# Mutations in a minibinder designed against a bacterial MEKHLA domain-containing protein

The target was a bacterial MEKHLA domain-containing protein.

Target sequence: MPPSAPQTTLLARIDDCYRALSGHDLYCPDAIADRYHWLHAQAPYAILAHDASADPVFFYANRCALRCFKYSEDEMLALPSRLSAAPANRAERQRLLDAVAQRGIADGYSGQRVDKQGNRFVIHDGEVWQLGFGSSAGWGQAALFWPSPRHTVVLA

Starting binder sequence: MKFRIVDEKTFPLYDLDGKVAHYVREVYVEYDDGSDKTPHIFYDAETGEEITTLNPYIPVKERDRRYNRHKRRYERWLRGEYYDD

The predicted pose of the binder on its target:
Amino acid sequence: MPPSAPQTTLLARIDDCYRALSGHDLYCPDAIADRYHWLHAQAPYAILAHDASADPVFFYANRCALRCFKYSEDEMLALPSRLSAAPANRAERQRLLDAVAQRGIADGYSGQRVDKQGNRFVIHDGEVWQLGFGSSAGWGQAALFWPSPRHTVVLA
Amino acid sequence: MKFRIVDEKTFPLYDLDGKVAHYVREVYVEYDDGSDKTPHIFYDAETGEEITTLNPYIPVKERDRRYNRHKRRYERWLRGEYYDD
Repeated sequence: MPPSAPQTTLLARIDDCYRALSGHDLYCPDAIADRYHWLHAQAPYAILAHDASADPVFFYANRCALRCFKYSEDEMLALPSRLSAAPANRAERQRLLDAVAQRGIADGYSGQRVDKQGNRFVIHDGEVWQLGFGSSAGWGQAALFWPSPRHTVVLA
Repeated sequence: MKFRIVDEKTFPLYDLDGKVAHYVREVYVEYDDGSDKTPHIFYDAETGEEITTLNPYIPVKERDRRYNRHKRRYERWLRGEYYDD
């Protein structure tokens, strides 16, 4: 499914924050004409974001993320982010939180997530970055990860 | 450390309400010490002040290494060789 105009706008804003914090855009092959369509609908890696509320709720997820977590789009965009996490390694979680607090972005995250059925899966090469700058916590936090091949659909 | 600006972009960062949260001027620089590739420097486009909380210094080789890791994962995925790394 191609992204809606609101989804394209959100993704562009998420990408802008990533560029500002990492020094490069979210990965997309040079040959792709419609970058945000590819990132949303075709990318073999997950992109998702949650708000900055006391109990954050997802407001963006690309197709890869929906497949990994096994939620419909409507279900995912109503989901508190805490329900998608397996019990975390506390030291690794703390390292991630510290890096985001200091630099706005952290990488090298791996850990377990939980899908709709309660099944755990491991993510690799996770990155987390803040959305917005300055004052409180901005307007949310975004993440990306590369799933195991078992969760990847061949898009040819 | 002396540097020269070799490229720049200005772009808005938007909040969820669609309002501009920041205008950011990203500059690419070359340092006179012969660095392989220049880092980015970020300024608030309206005040001219450096935004040091944005990726204030990542060596060009480290930035490129991180980006290339994603590229390699994609290329392997295209070939069906995703399991290795």

All structures and effects described here were computed, and none was confirmed by experiment.

## The binder's helix and second strand

The binder with K71S, a mutation in its helix, was predicted to underperform the starting design. Neither version could be placed reliably on the target, so no contact explained the cost of exchanging a long, charged lysine for a small serine. The starting sequence remained the working design.

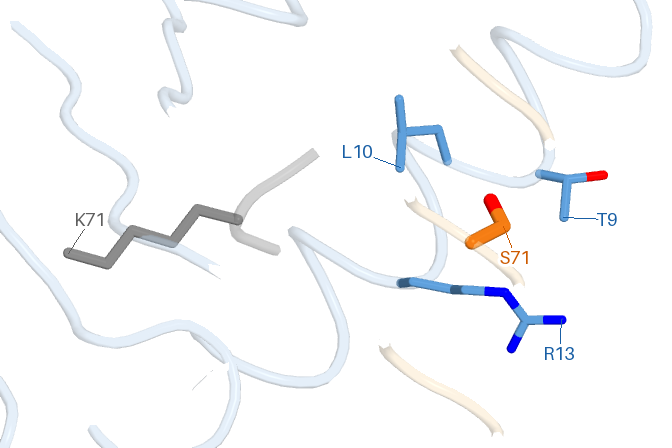
K71S near target Thr9, Leu10 and Arg13, with the earlier binder laid onto the new pose, the old side chain gray, the new one orange and target residues blue. These views use one predicted model apiece and draw its polar contacts as dashes; a bond that most other predictions lack is treated as absent in the text.

Under R69Y, also in the helix, predicted binding was essentially unaffected. Arg69 had no dependable placement, and the new tyrosine only grazed target Asp125. The aromatic ring appeared to offer little there, and it was not kept.

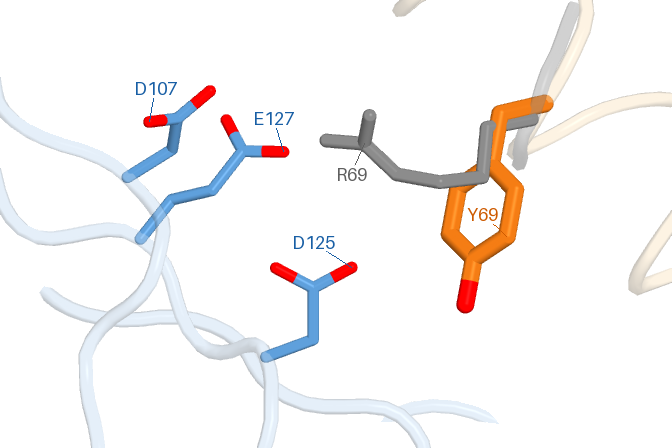
R69Y with target Asp107, Asp125 and Glu127.

For the helix pair Y67K and Y74L, the computed result was poorer binding. The variant gave up two aromatic rings for a charged chain and a smaller aliphatic one. With the pose uncertain before and after, the loss could not be traced to a contact or to either mutation, and both were discarded.

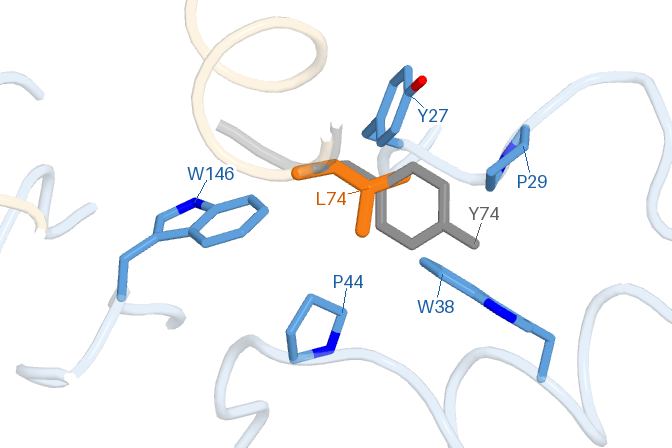
Y74L with target Tyr27, Pro29, Trp38, Pro44 and Trp146.

Our model estimated that Y28F, in the binder's second strand, left binding about the same. Removing the tyrosine's hydroxyl did not settle the pose, and the working design kept Tyr28.

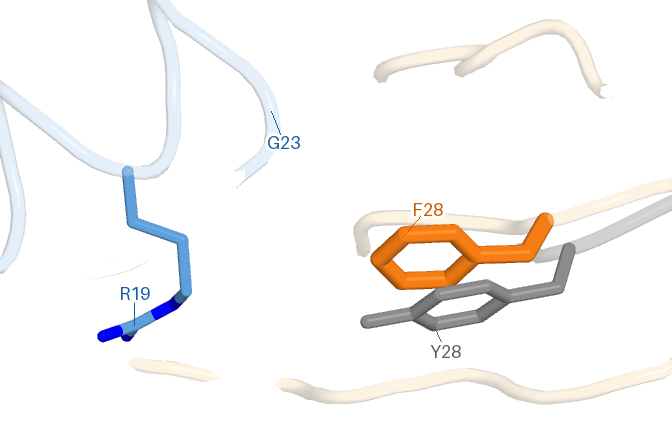
Y28F with target Arg19 and Gly23.

The binder carrying Y28I together with the loop mutation L54P was predicted to roughly match the working design. Ile28 made no persistent contact with the target, while Pro54 rested against target Arg103. That contact came with no clear net benefit, and neither mutation was carried forward.

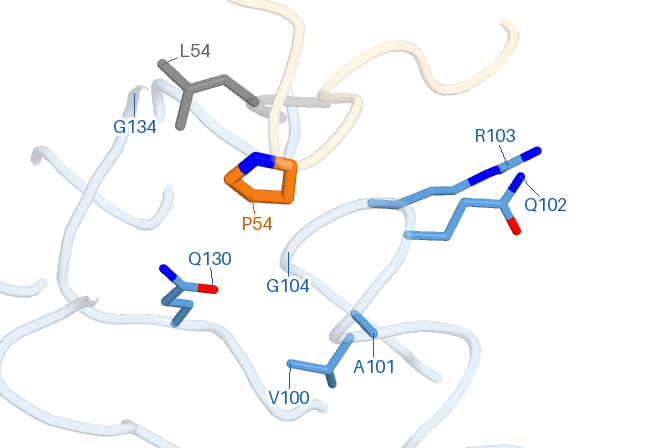
L54P near target Gln102, Arg103, Gly104 and Gly134, with the earlier binder laid onto the new pose.

## The fourth and first strands, and helix position 74

With P56R, in the binder's fourth strand, predicted binding was better. Pro56 had belonged to a binder with no reliable pose, whereas Arg56 could be located, lightly brushing target Ala20 and Leu21. So faint a contact hardly explained the gain. Proline lacks a backbone amide hydrogen and often fits strands poorly, so its removal may have helped as much as the arginine did. This variant became the working design.

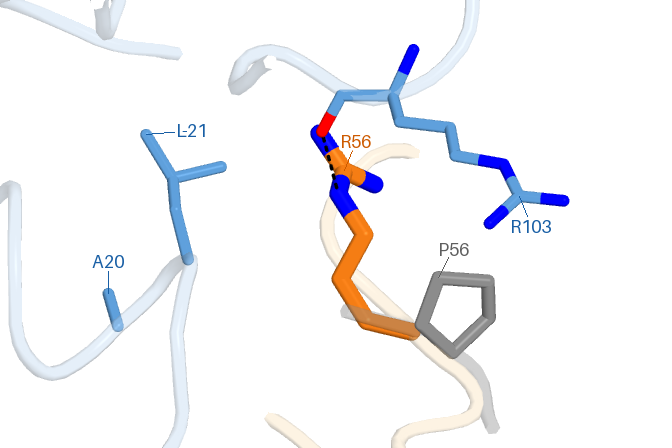
P56R with target Ala20, Leu21 and Arg103.

The prediction for Y74E, in the helix, was much poorer binding. In the working design, Tyr74 lay against target Tyr27, Pro29, Trp38 and Pro44, and with glutamate in its place the binder had no trustworthy pose. Aromatic and proline rings form a largely nonpolar surface that suits a tyrosine ring and offers little to a carboxylate, which probably accounted for the loss. Tyr74 was retained.

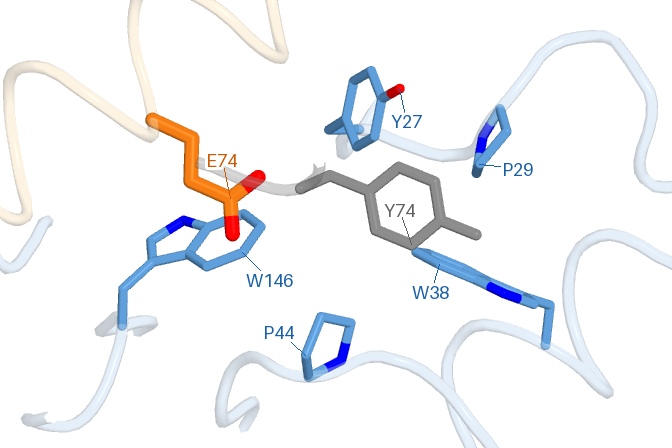
Y74E with target Tyr27, Pro29, Trp38, Pro44 and Trp146, the variant laid onto the earlier design's pose.

The model indicated that L13F, in the binder's first strand, diminished binding. Both leucine and phenylalanine packed against target Phe133, so the larger ring found no new partner. Elsewhere, binder Arg73 gained contact with target His124, but binder Gly18 lost its backbone hydrogen bond to target Arg13, and binder Tyr28 lost its packing and hydrogen bond with target Gly23. The ring may have fitted less well than leucine and disturbed the surrounding interface. It was not adopted.

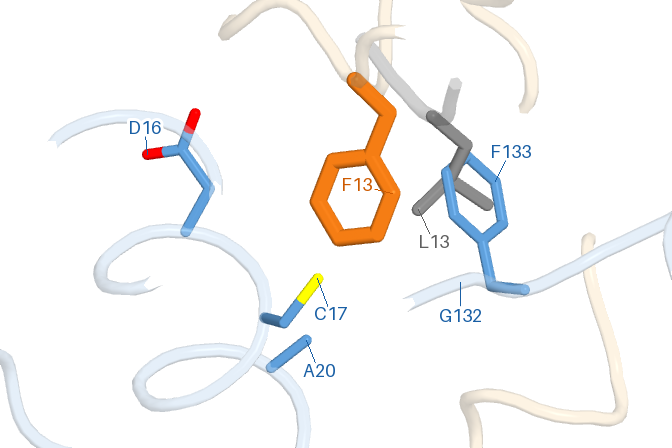
L13F with target Asp16, Cys17, Ala20, Gly132 and Phe133.

The binder with both L13A and Y74W was expected to underperform the working design. Binder Leu13 had touched target Phe133, and Tyr74 had covered the patch around target Trp38, but the variant could not be positioned with confidence. Alanine may have been too short, or tryptophan too bulky, and the pair did not distinguish these possibilities. Both were dropped.

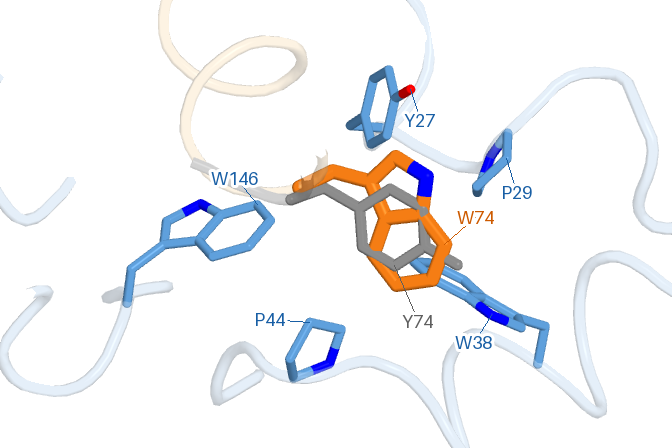
Y74W with target Tyr27, Pro29, Trp38, Pro44 and Trp146.

## The third strand, the loops and helix position 71

Under P39Y, in the binder's third strand, predicted binding was far better. Neither proline nor tyrosine consistently touched the target, and the contacts changed elsewhere. Binder Phe11 gained packing on target Ala20, and binder Leu13 on target Asp16 and Ala20. Binder Lys9 and Leu16 moved out of contact with target Arg19 and Gly138, respectively, and the backbone hydrogen bond from binder Gly18 to target Arg13 disappeared.

The effect was therefore probably indirect. Tyrosine is well suited to β-strands, and replacing proline may have regularized the sheet and seated the first strand against the target helix bearing Ala20. P39Y joined P56R in the working design.

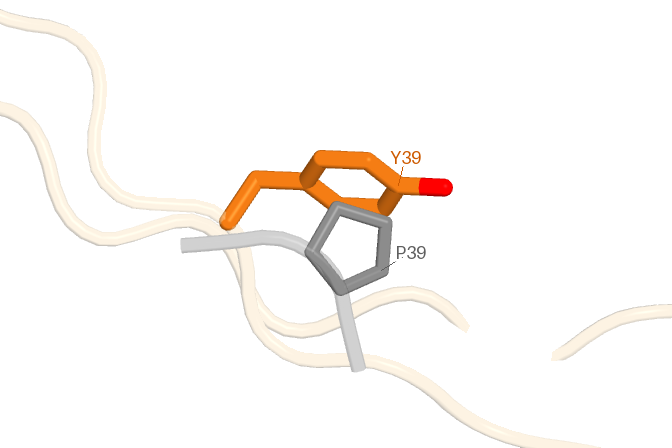
P39Y, with no target residue close enough to be drawn.

For the loop mutation I51V, the computed result was essentially unchanged binding. Neither residue made lasting contact with the target, consistent with a position where a slightly smaller hydrophobic side chain mattered little. Ile51 stayed.

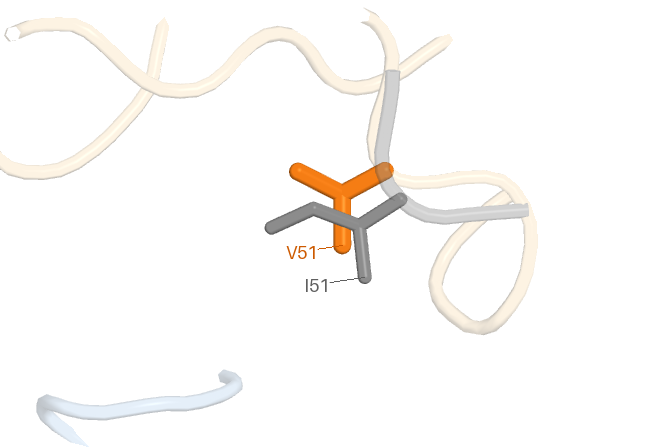
I51V, with no target residue close enough to be drawn.

We estimated from the model that D15E, in a loop, combined with K71A, in the helix, sharply diminished binding. Binder Asp15 had only skimmed target Trp139, while Lys71 had packed on target Tyr27, and the variant had no reliable pose. A lysine's methylene chain can lie along an aromatic ring in a way that alanine cannot. This reading agreed with the earlier predicted loss for K71S, although a contribution from D15E could not be excluded. Neither mutation was kept.

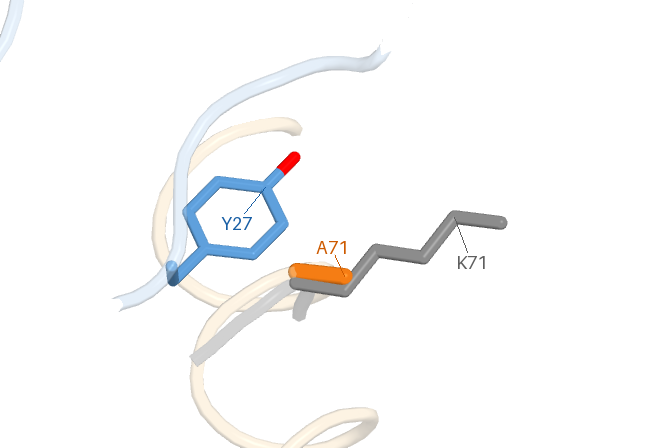
K71A with target Tyr27.

## The helix face toward target Trp146

The binder with H70N and K71D was predicted to fall far short of the working design. His70 had packed on target Tyr27 and Trp146 and formed hydrogen bonds to target Glu127 and Trp146, whereas Asn70 kept only the Tyr27 contact. Asp71 still packed on Tyr27, as lysine had, and added a hydrogen bond to it. The pose shifted, however, and binder Leu13 lost target Phe133.

Histidine's combination of a flat ring and hydrogen-bonding nitrogens was plausibly hard to replace, but shortening position 71 and reversing its charge may also have contributed. The working design was unchanged.

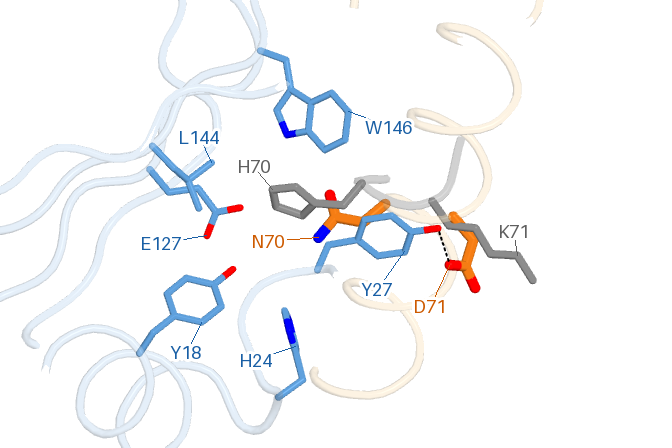
H70N and K71D with target Tyr18, His24, Tyr27, Glu127, Leu144 and Trp146.

With R73H, in the same helix, modelled binding stayed about the same. Arg73 had packed on target His124 and Trp146 and formed a salt bridge with target Asp125. His73 gave up the His124 contact but kept Trp146, and it both packed on and hydrogen-bonded to Asp125. Binder Arg65 also gained a salt bridge with target Asp107. These exchanges apparently balanced, and Arg73 was retained.

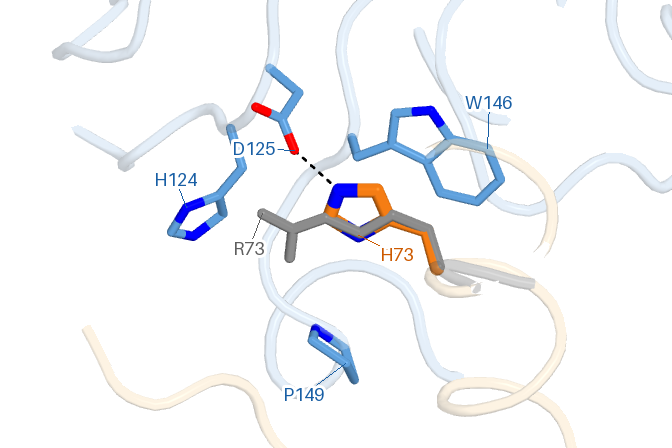
R73H with target His124, Asp125, Trp146 and Pro149.

## In and around the fourth strand

The prediction for Y57P, in the fourth strand, was little change in binding. Neither residue held a steady contact with the target. Binder Asp15 gained a backbone hydrogen bond to target Arg13 and packing on target Trp139, and binder Leu16 reached target Phe59. In exchange, binder Leu13, His40 and Leu54 lost interactions with target Phe133, Ala20 and Gly134, respectively. A strand proline was thus not always costly, although this one was not carried forward.

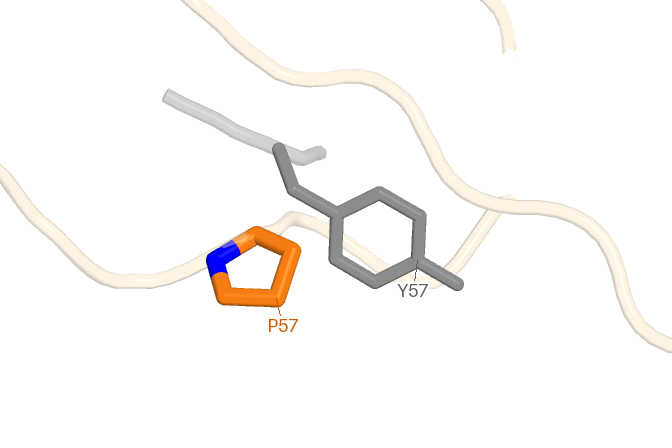
Y57P, with no target residue close enough to be drawn.

Our model estimated that T52P, in a loop, together with P59Y, in the fourth strand, boosted binding. Neither position engaged the target consistently before or after, so contacts did not explain the gain. Proline may have stiffened the loop, or tyrosine may have steadied the strand, but neither was tested alone. Both entered the working design.

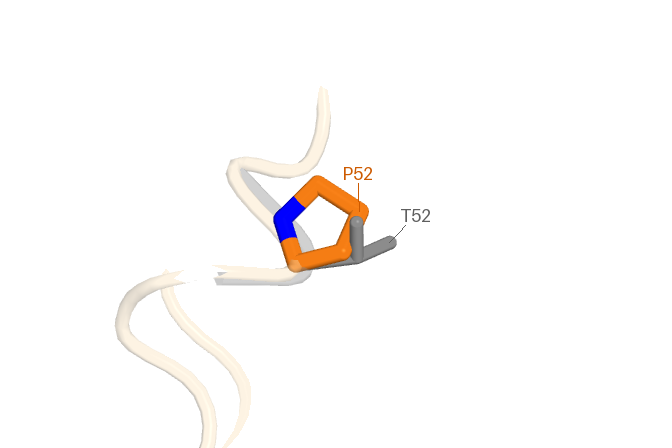
T52P, with no target residue close enough to be drawn.

## The interface as a whole

The best design carried P39Y, T52P, P56R and P59Y. It was predicted to bind far better than the starting design and had a confidently modelled interface.

Final binder sequence: MKFRIVDEKTFPLYDLDGKVAHYVREVYVEYDDGSDKTYHIFYDAETGEEIPTLNRYIYVKERDRRYNRHKRRYERWLRGEYYDD

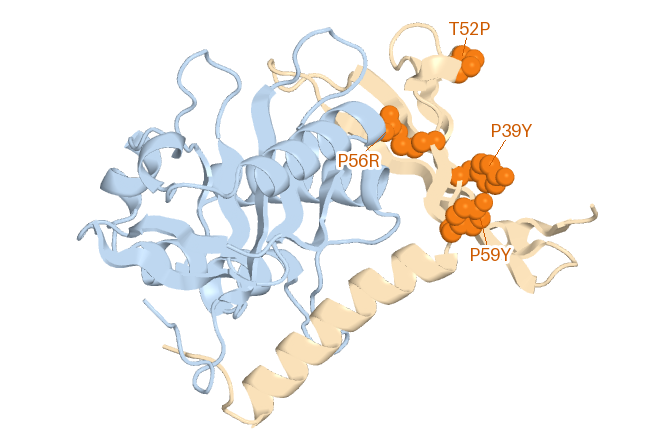
The final complex, with the target pale blue, the binder pale orange and the side chains that differ from the start shown as orange spheres.

On the binder's helix, the predictions favored tyrosine at position 74 for the nonpolar patch of target Tyr27, Pro29, Trp38 and Pro44. They also favored His70, which combined ring packing with hydrogen bonds to target Glu127 and Trp146, and a long side chain such as Lys71 against target Tyr27. Position 73 accepted arginine or histidine, each able to pair with target Asp125. Binder Arg66 and Asp85 added salt bridges to target Asp107 and Arg67, respectively, though these were not tested.

On the sheet, the favored design placed hydrophobic side chains around target Ala20 and Phe133. Binder Leu13 touched both, supported by Phe11 at the former and by Phe42 and Leu54 at the latter. Binder Arg56 packed on target Leu21 and hydrogen-bonded to the backbone of target Arg103.

The predictions argued against glutamate at binder position 74, phenylalanine at 13, short residues at 71 and, less directly, asparagine at 70. Every predicted gain involved replacing a strand proline, at 39, 56 or 59 (the last together with T52P). This suggested that the target was best served by a well-formed sheet presenting the binder's existing contact residues.